The chemical problem at this site is how to hold a surface that mixes charges of both signs with only a few nonpolar side chains. The target is a GntR family transcriptional regulator from Lactobacillaceae, possibly just one domain of it, and the binder is a nanobody. All structures and effects on binding here are computed, and none comes from an experiment.

Target sequence: MTEAKYKKIEAILKQRIIDQTYPLNSLLPKEIELAAEFNTSRPTINHAIHNLVQQGFLEQCKRLGTIVKRNKITQEFTHVIQSYNQEMDDKD

Starting nanobody: QVQLVESGGGLVQAEGSLRLSCLVSGDVSPYAPMGWYRQAPGKQREFVARIYGSGRTHYADSVRGRFTISKDNSKKTLYLQMGSLQPEDTAVYYCRLYSYGSYWGQGTQVTVSS

Backbone model:
């Protein structure tokens, strides 16, 4: 019944990206700061971040940190599936 | 249990200043971001300002240069210093804590008369 801790943190970080708590093209807080915020280990934070990178929301840059690349699920998904010159806005 | 209690709202004339306070109770990480939002009658709640655990700040364009967000961790209090107030700043102002979810205060009314 207890959801894995990294999944809960992933959901929280994703929501913060979507609602622009972490603005597009900004750096996320450092992993050590996030670990302290959530009272968890850095590997747990890294796992959550990795999943968001795989989903296209974040990009990790070793010297710079983690950057918010996208903040909309439906635009990213639609853009990949549809032609490169078409976008859908379905924020409803 | 976490509670947020805003204070410092009131009636002020245009070009005036107010300082809002938000007292945080409960076991809360000092690294959690906090912010201020506002809601005018008939409008959606909108972002005003945010402060991150690092001390970095972010402001809505409409308030940049006039409002200053700050936090005193020893007093568990979030502040919003509002200057050069205009009638358009009239709203209920809400404190927000970004923890494992979102916690909101009850709001404090700010009314700016012309």
């Amino acid at each position: 019944m207890t959801e894995a801790k990294y999944k809960k943190i992933e959901a929280i970080l994703k929501q913060r990206i979507i609602d622009q708590t972490y603005p597009l093209n900004s750096l996320l807080p450092k992993e050590i700061e996030l670990a302290a915020e959530f009272n968890t280990s850095r590997p747990t934070i890294n796992h959550a971040i990795h999943n968001l990178v795989q989903q296209g929301f974040l990009e990790q840059c070793k010297r710079l940190g983690t950057i918010v690349k996208r903040n909309k699920i439906t635009q990213e998904f639609t853009h990949v599936i549809q032609s490169y010159n078409q976008e859908m806005d379905d924020k409803d | 249990q976490v509670q947020l209690v805003e204070s410092g709202g009131g009636l002020v004339q245009a070009e005036g200043s107010l300082r809002l306070s938000c007292l945080v109770s409960g076991d809360v990480s000092p690294y959690a971001p906090m912010g201020w939002y506002r809601q005018a009658p008939g409008k959606q709640r909108e972002f005003v300002a945010r402060i991150y655990g690092s001390g970095r700040t972010h402001y809505a364009d409409s308030v940049r240069g006039r409002f200053t967000i700050s936090k005193d961790n020893s007093k568990k209090t979030l502040y919003l210093q509002m200057g050069s107030l205009q009638p358009e700043d009239t709203a209920v102002y809400y404190c927000r804590l970004y923890s494992y979810g979102s916690y909101w205060g009850q709001g404090t009314q700010v009314t700016v008369s012309s």

Numbering runs sequentially along each chain, not by an antibody scheme. The site comprises helical target residues I12, Q15, R16, D19, E33, A36, E37 and F38, and loop residues Q20, T21, Y22, P23 and L27. Mutations are always in the binder, and each trial is compared with the running best. At first that is the starting nanobody, which has no reliably predicted binding mode.

Trial 1 puts Y98H into CDR3, and predicted binding is stronger. A defined complex appears, with H98 hydrogen bonding to and resting against target T21 while its backbone bonds to target R16. The smaller, more polar ring may suit this spot, though there is no dependable tyrosine structure for comparison. Y98H is carried forward.

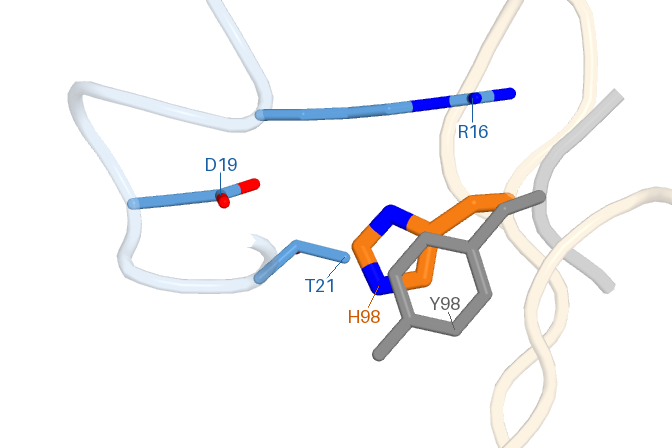
Y98H near target R16, D19 and T21, with the old side chain gray, the new one orange and target residues blue. Only one of the repeated predictions is pictured each time, with dashes for its possible hydrogen bonds; a bond that most other predictions lack is treated as absent in the text.

Trial 2 combines S29R in CDR1 with S54L in CDR2, and predicted binding is weaker. S29 lies against target E37 and hydrogen bonds to its backbone, whereas S54 only grazes target E33. The variant cannot be placed with confidence. Losing the serine's short-range bond is a plausible cause, but the mutations are not separated.

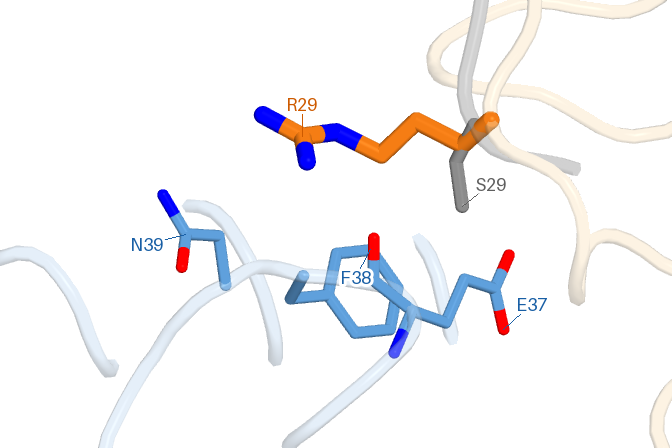
S29R beside target E37, F38 and N39.

Trial 3 makes R50K and Y52F in CDR2, giving much weaker predicted binding. Both original residues hydrogen bond to the backbone of target T21, with R50 also packing on T21 and Y52 on target Y22. No reliable complex survives. These conservative-looking swaps remove a guanidinium and a hydroxyl, either of which the loop's backbone may need as a partner.

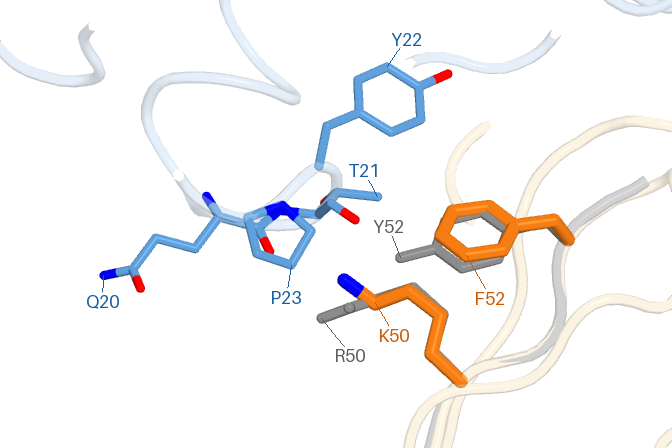
R50K and Y52F by target Q20, T21, Y22 and P23, with the variant laid onto the earlier pose.

With H58V in CDR2 and S99G in CDR3, trial 4 leaves predicted binding about the same. Position 58 gives up a faint contact with target P23, and glycine brushes target I12 and R16 as serine does. Binder R50 and R56 lose their bonds to the target backbone, so the contacts do not explain the even result. Neither mutation is kept.

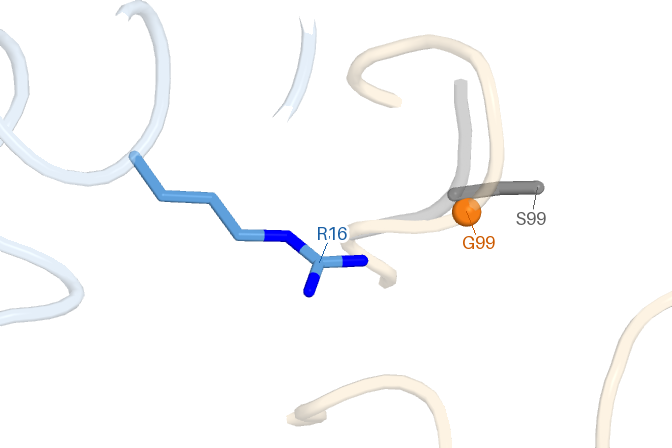
S99G near target R16, with the old binder laid onto the new pose.

Trial 5 pairs R56I in CDR2 with S99D, and predicted binding weakens. R56 hydrogen bonds to the backbone of target L27, which an isoleucine side chain cannot do. Aspartate at 99 might seem a good match for nearby target R16, but the model yields no trustworthy arrangement, and either mutation could be responsible.

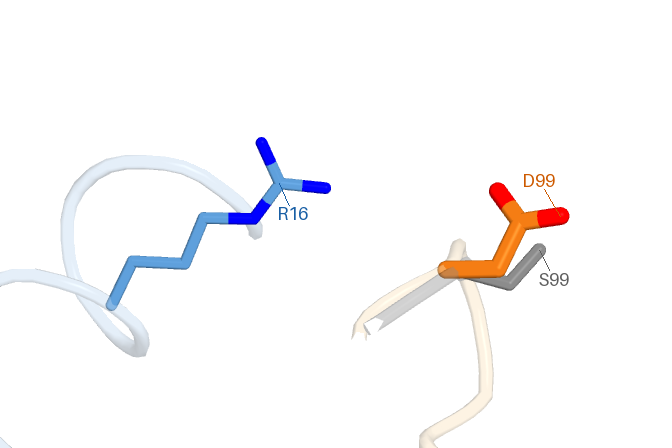
S99D near target R16.

For S29H with S99A, trial 6, predicted binding is again weaker. The complex becomes uncertain. S99 has only glancing contacts with target I12 and R16 to lose, so suspicion falls more on replacing S29, whose bond to the target E37 backbone a bulky ring may be unable to reproduce.

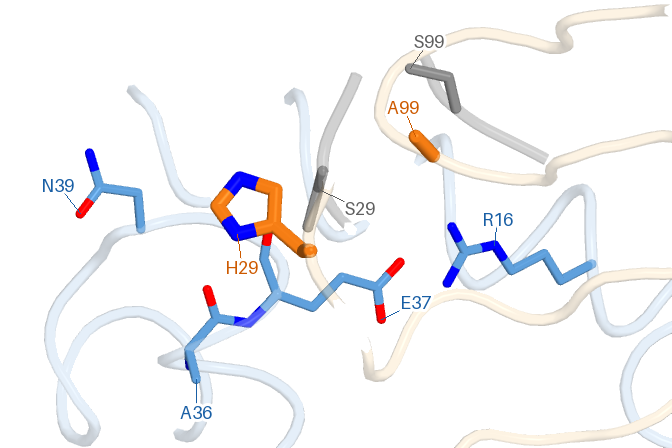
S29H and S99A with target R16, A36, E37 and N39.

Trial 7 introduces Y31R in CDR1 and R96H in CDR3, and predicted binding is stronger. R31 packs on target A36 and E37 just as tyrosine does. Position 96 trades a salt bridge to target D19 for a light touch on T21, while binder H98 shifts from T21 to pack on and hydrogen bond with target R16. Removing a positive charge may help CDR3 settle against that arginine, but neither mutation can claim the gain alone. Both join the running best.

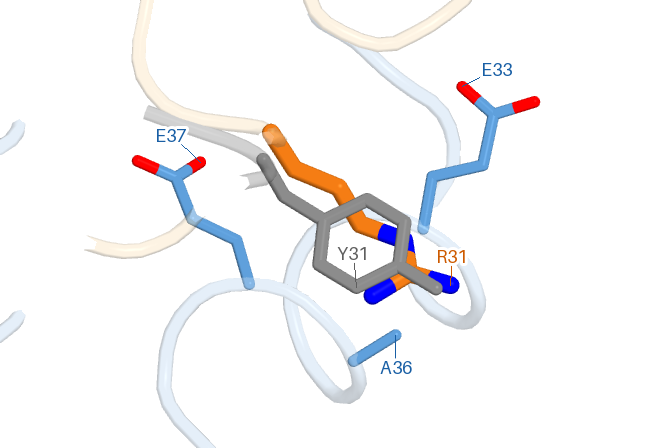
Y31R beside target E33, A36 and E37.

Trial 8 changes CDR3 with H98S and Y100L, and predicted binding is essentially unchanged. Serine keeps the hydrogen bonds to target R16 but not the packing. Leucine touches only target I12, where tyrosine also covers K8 and F38. Elsewhere, binder Y52 gains packing on target T21, while binder R50 and S99 lose hydrogen bonds. The tyrosine's broad contact seems dispensable, unless the effects cancel. The running best stays.

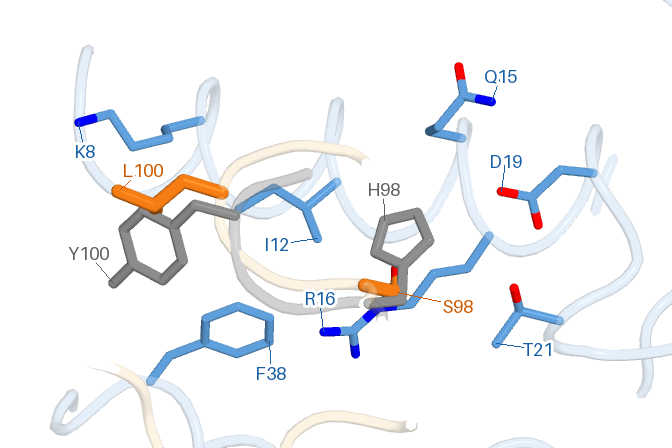
H98S and Y100L among target K8, I12, Q15, R16, D19, T21 and F38.

In trial 9, S29V accompanies H98S, and predicted binding comes out weaker. S98 preserves the contacts with target R16. Valine packs on target E37 and F38 but loses the backbone hydrogen bond, while binder R31 leaves A36 and E37 and binder R50 loses its bond to T21. Since H98S is tolerated in trial 8, the missing hydroxyl at 29 is the likelier cause.

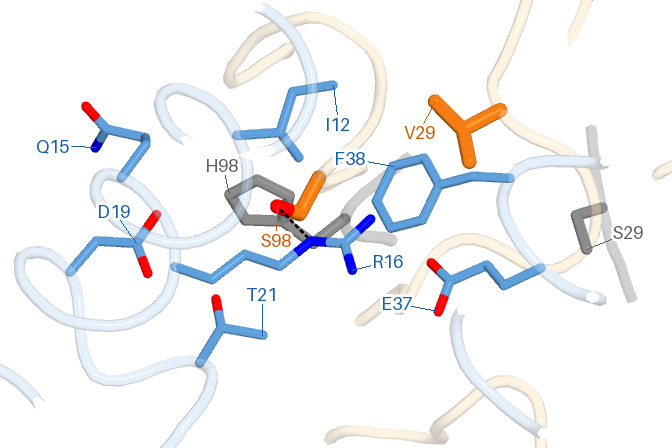
H98S and S29V with target I12, Q15, R16, D19, T21, E37 and F38.

Trial 10 brings H58N and Y100D, and predicted binding is much stronger. N58 just reaches target P23, where histidine has no stable contact. D100 abandons the tyrosine's packing on target K8, I12 and F38 and merely skims I12 and Q15. These contacts do not account for such a gain. A small acid may suit a helix bearing K8 and R16, but no salt bridge appears, and the credit belongs to the pair. Both are carried forward.

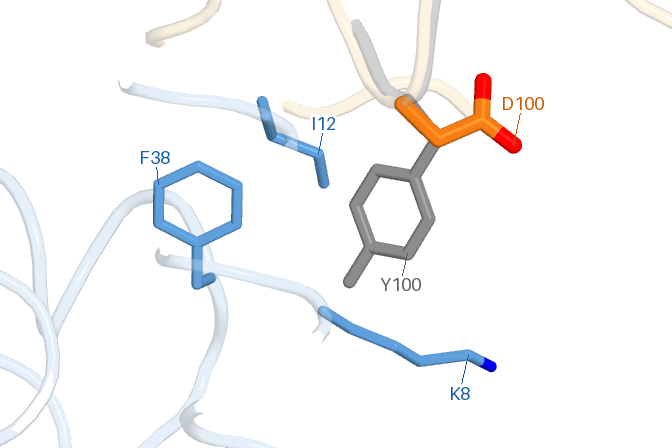
Y100D near target K8, I12 and F38.

Trial 11 tests S29K with R56Y, and predicted binding is far weaker. Lysine loses the serine's bond to the target E37 backbone and hardly meets that residue, despite their opposite charges. Tyrosine at 56 loses the bond to target L27 and finds no lasting replacement. Both losses probably matter, in unknown proportion.

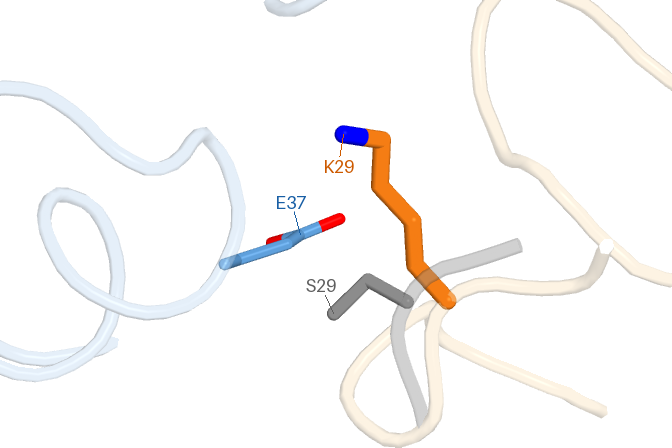
S29K beside target E37.

A32Y in CDR1 and D100E make up trial 12, where predicted binding is much weaker. Y32 packs on target E37, which alanine only brushes, and E100 forms a salt bridge to target K8 and packs on I12. The contacts look richer and so fail to explain the loss. One or both larger side chains may strain the fit.

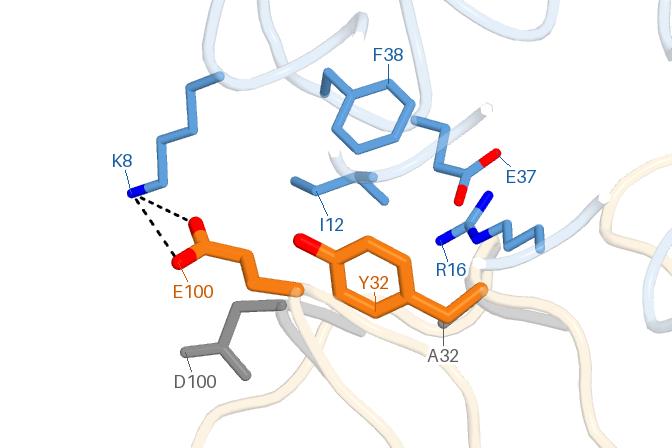
D100E and A32Y with target K8, I12, R16, E37 and F38, with the old binder laid onto the new pose.

Trial 13 restores the starting tyrosines through R31Y and H98Y, and predicted binding weakens sharply. Position 31 still packs on target A36 and E37. H98, which by now hydrogen bonds to target Q15 as well as R16, gives way to a ring that spreads over Q15, R16, D19 and T21. Its backbone still bonds to R16, but its side chain bonds to D19 instead, and binder R56 lets go of target L27. The larger ring may be displacing the binder.

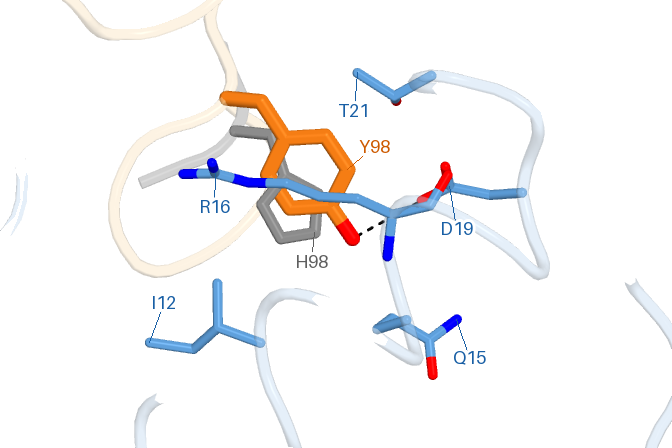
H98Y among target I12, Q15, R16, D19 and T21.

Trial 14 applies S29Y and R50S, with weaker predicted binding as the result. Y29 loses the backbone bond and only grazes target E37. R50, here bonded to the target Q20 backbone and packed on T21, becomes a serine bonded to the T21 backbone. Binder Y52 loses its own bond there, while framework Y37 and F47 reach target D19, Q20 and P23. The nanobody seems to shift, without the new contacts making up for the old.

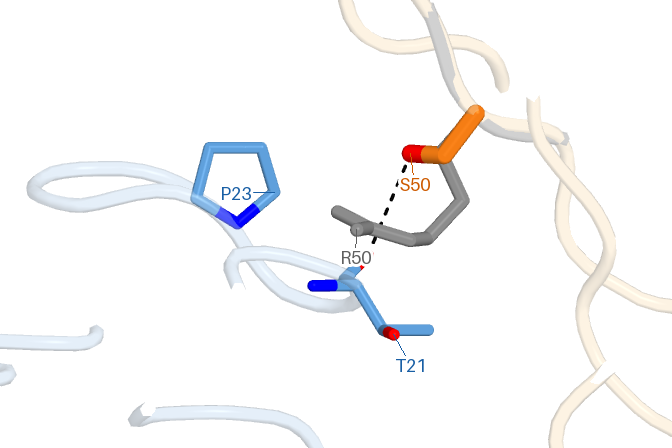
R50S near target T21 and P23, with the old binder laid onto the new pose.

Trial 15 makes S29D alone, and predicted binding is far weaker. Aspartate still packs on target E37 but loses the hydrogen bond to its backbone. A carboxylate cannot donate a hydrogen bond as a hydroxyl can, and it probably also repels the glutamate. Here the loss is traceable to position 29 itself.

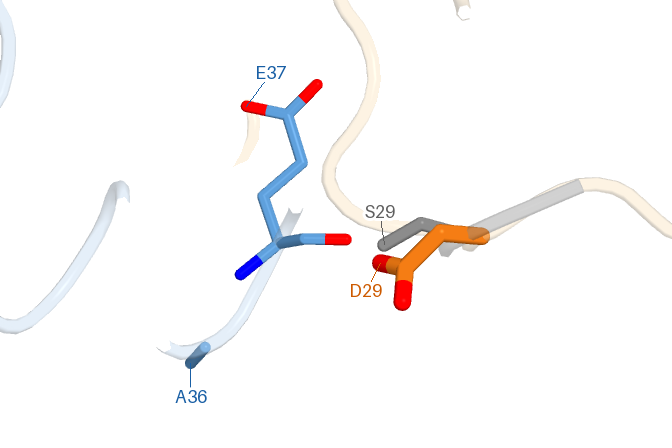
S29D beside target A36 and E37.

Trial 16 makes R31Y alone, and predicted binding holds about level. Either residue packs on target A36 and E37, and binder S54 adds a backbone hydrogen bond to target E33. Position 31 apparently needs no positive charge. This points to H98Y as the main liability in trial 13, and hints that R96H matters more in trial 7. R31 stays in the running best.

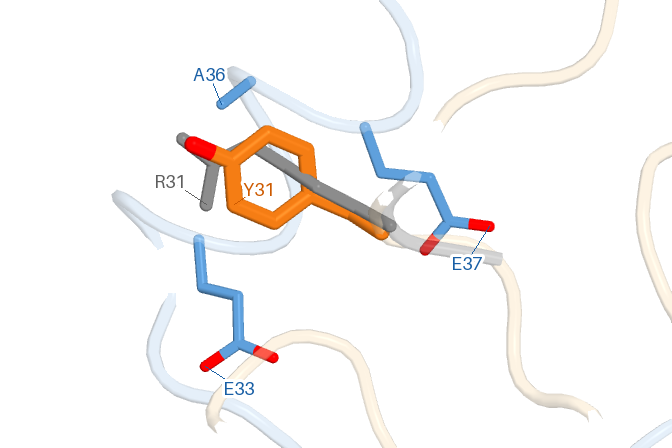
R31Y beside target E33, A36 and E37.

Trial 17 joins Y52M to D100F, and predicted binding is much weaker. No convincing complex is found. Methionine lacks both the hydroxyl that can bond to the target T21 backbone and the ring that lies on Y22, while phenylalanine returns aromatic bulk to position 100, near target I12 and Q15. Either could be the cause.

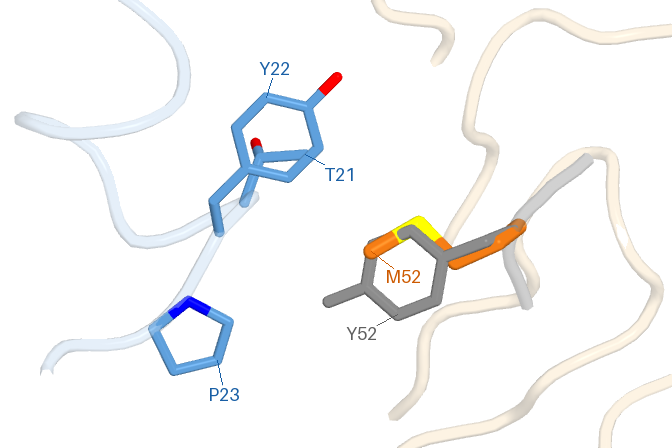
Y52M near target T21, Y22 and P23.

With S29D and R31L in trial 18, predicted binding is far weaker. Leucine maintains the packing on target A36 and E37, while aspartate again touches E37 without the backbone bond. S29D alone produces a loss of this order, so little can be concluded about leucine except that it offers no rescue.

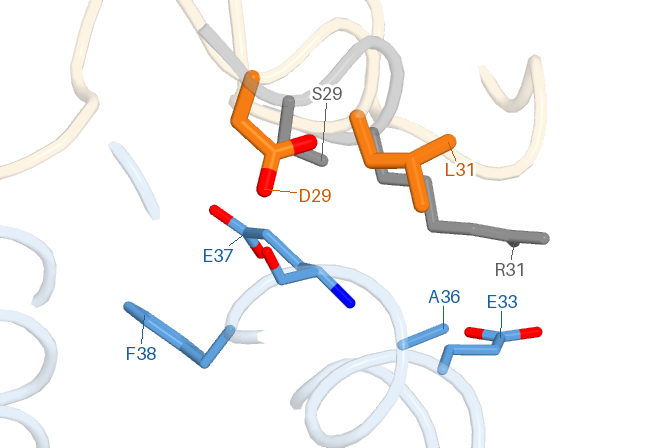
R31L and S29D with target E33, A36, E37 and F38.

Trial 19 shrinks CDR3 side chains through S99G and D100A, and predicted binding weakens greatly. S99 uses its backbone to bond with target R16, and D100 lightly touches I12 and Q15, but the variant has no dependable binding mode. Glycine is tolerated in trial 4, which points toward the lost aspartate, although added flexibility could cost more in this later design.

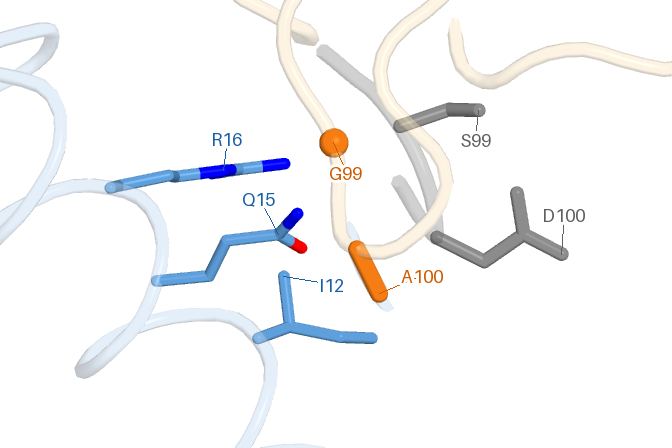
S99G and D100A near target I12, Q15 and R16, with the variant laid onto the earlier pose.

The best design overall comes from trial 10 and carries Y31R, H58N, R96H, Y98H and Y100D. Its predicted binding is much stronger than that of the start, and its interface is modelled with confidence.

Final nanobody: QVQLVESGGGLVQAEGSLRLSCLVSGDVSPRAPMGWYRQAPGKQREFVARIYGSGRTNYADSVRGRFTISKDNSKKTLYLQMGSLQPEDTAVYYCHLHSDGSYWGQGTQVTVSS

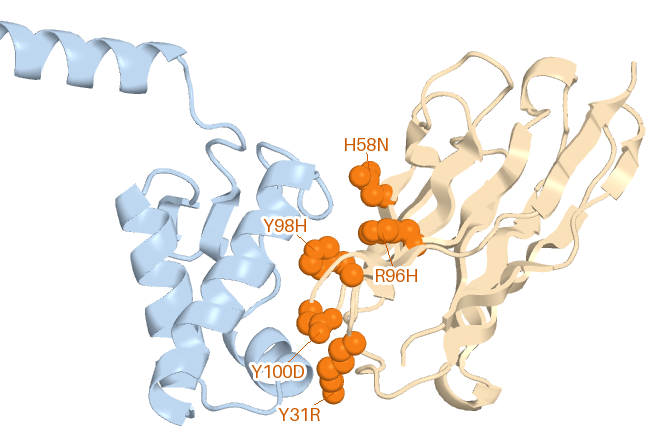
The whole final complex, with the target pale blue, the binder pale orange and side chains that differ from the start as orange spheres.

For this target, the predictions favor well-placed hydrogen bonds, many of them to its backbone. In CDR1, they favor serine at 29 against target E37, since every variant replacing it has weaker predicted binding. Position 31 packs on target A36 and E37 and accepts arginine or tyrosine, while binder P33 rests on target R16 and T21. In CDR2, they favor keeping R50, Y52 and R56, which bond to the backbone of target Q20, T21 and L27 respectively, although each is only ever changed alongside another mutation.

In CDR3, the predictions favor a modest polar residue at 98, with histidine engaging target Q15 and R16 and serine apparently tolerated. The backbones of 98 and 99 also hold R16. Histidine at 96, aspartate at 100 and asparagine at 58 belong to favored pairs, though their individual contributions are unresolved.

The predictions argue against an acidic or bulky residue at 29, tyrosine at 98 and stripping hydrogen bond donors from CDR2. They also warn against judging a mutation by added packing or a new salt bridge, since on this surface a design can gain both and still have much weaker predicted binding.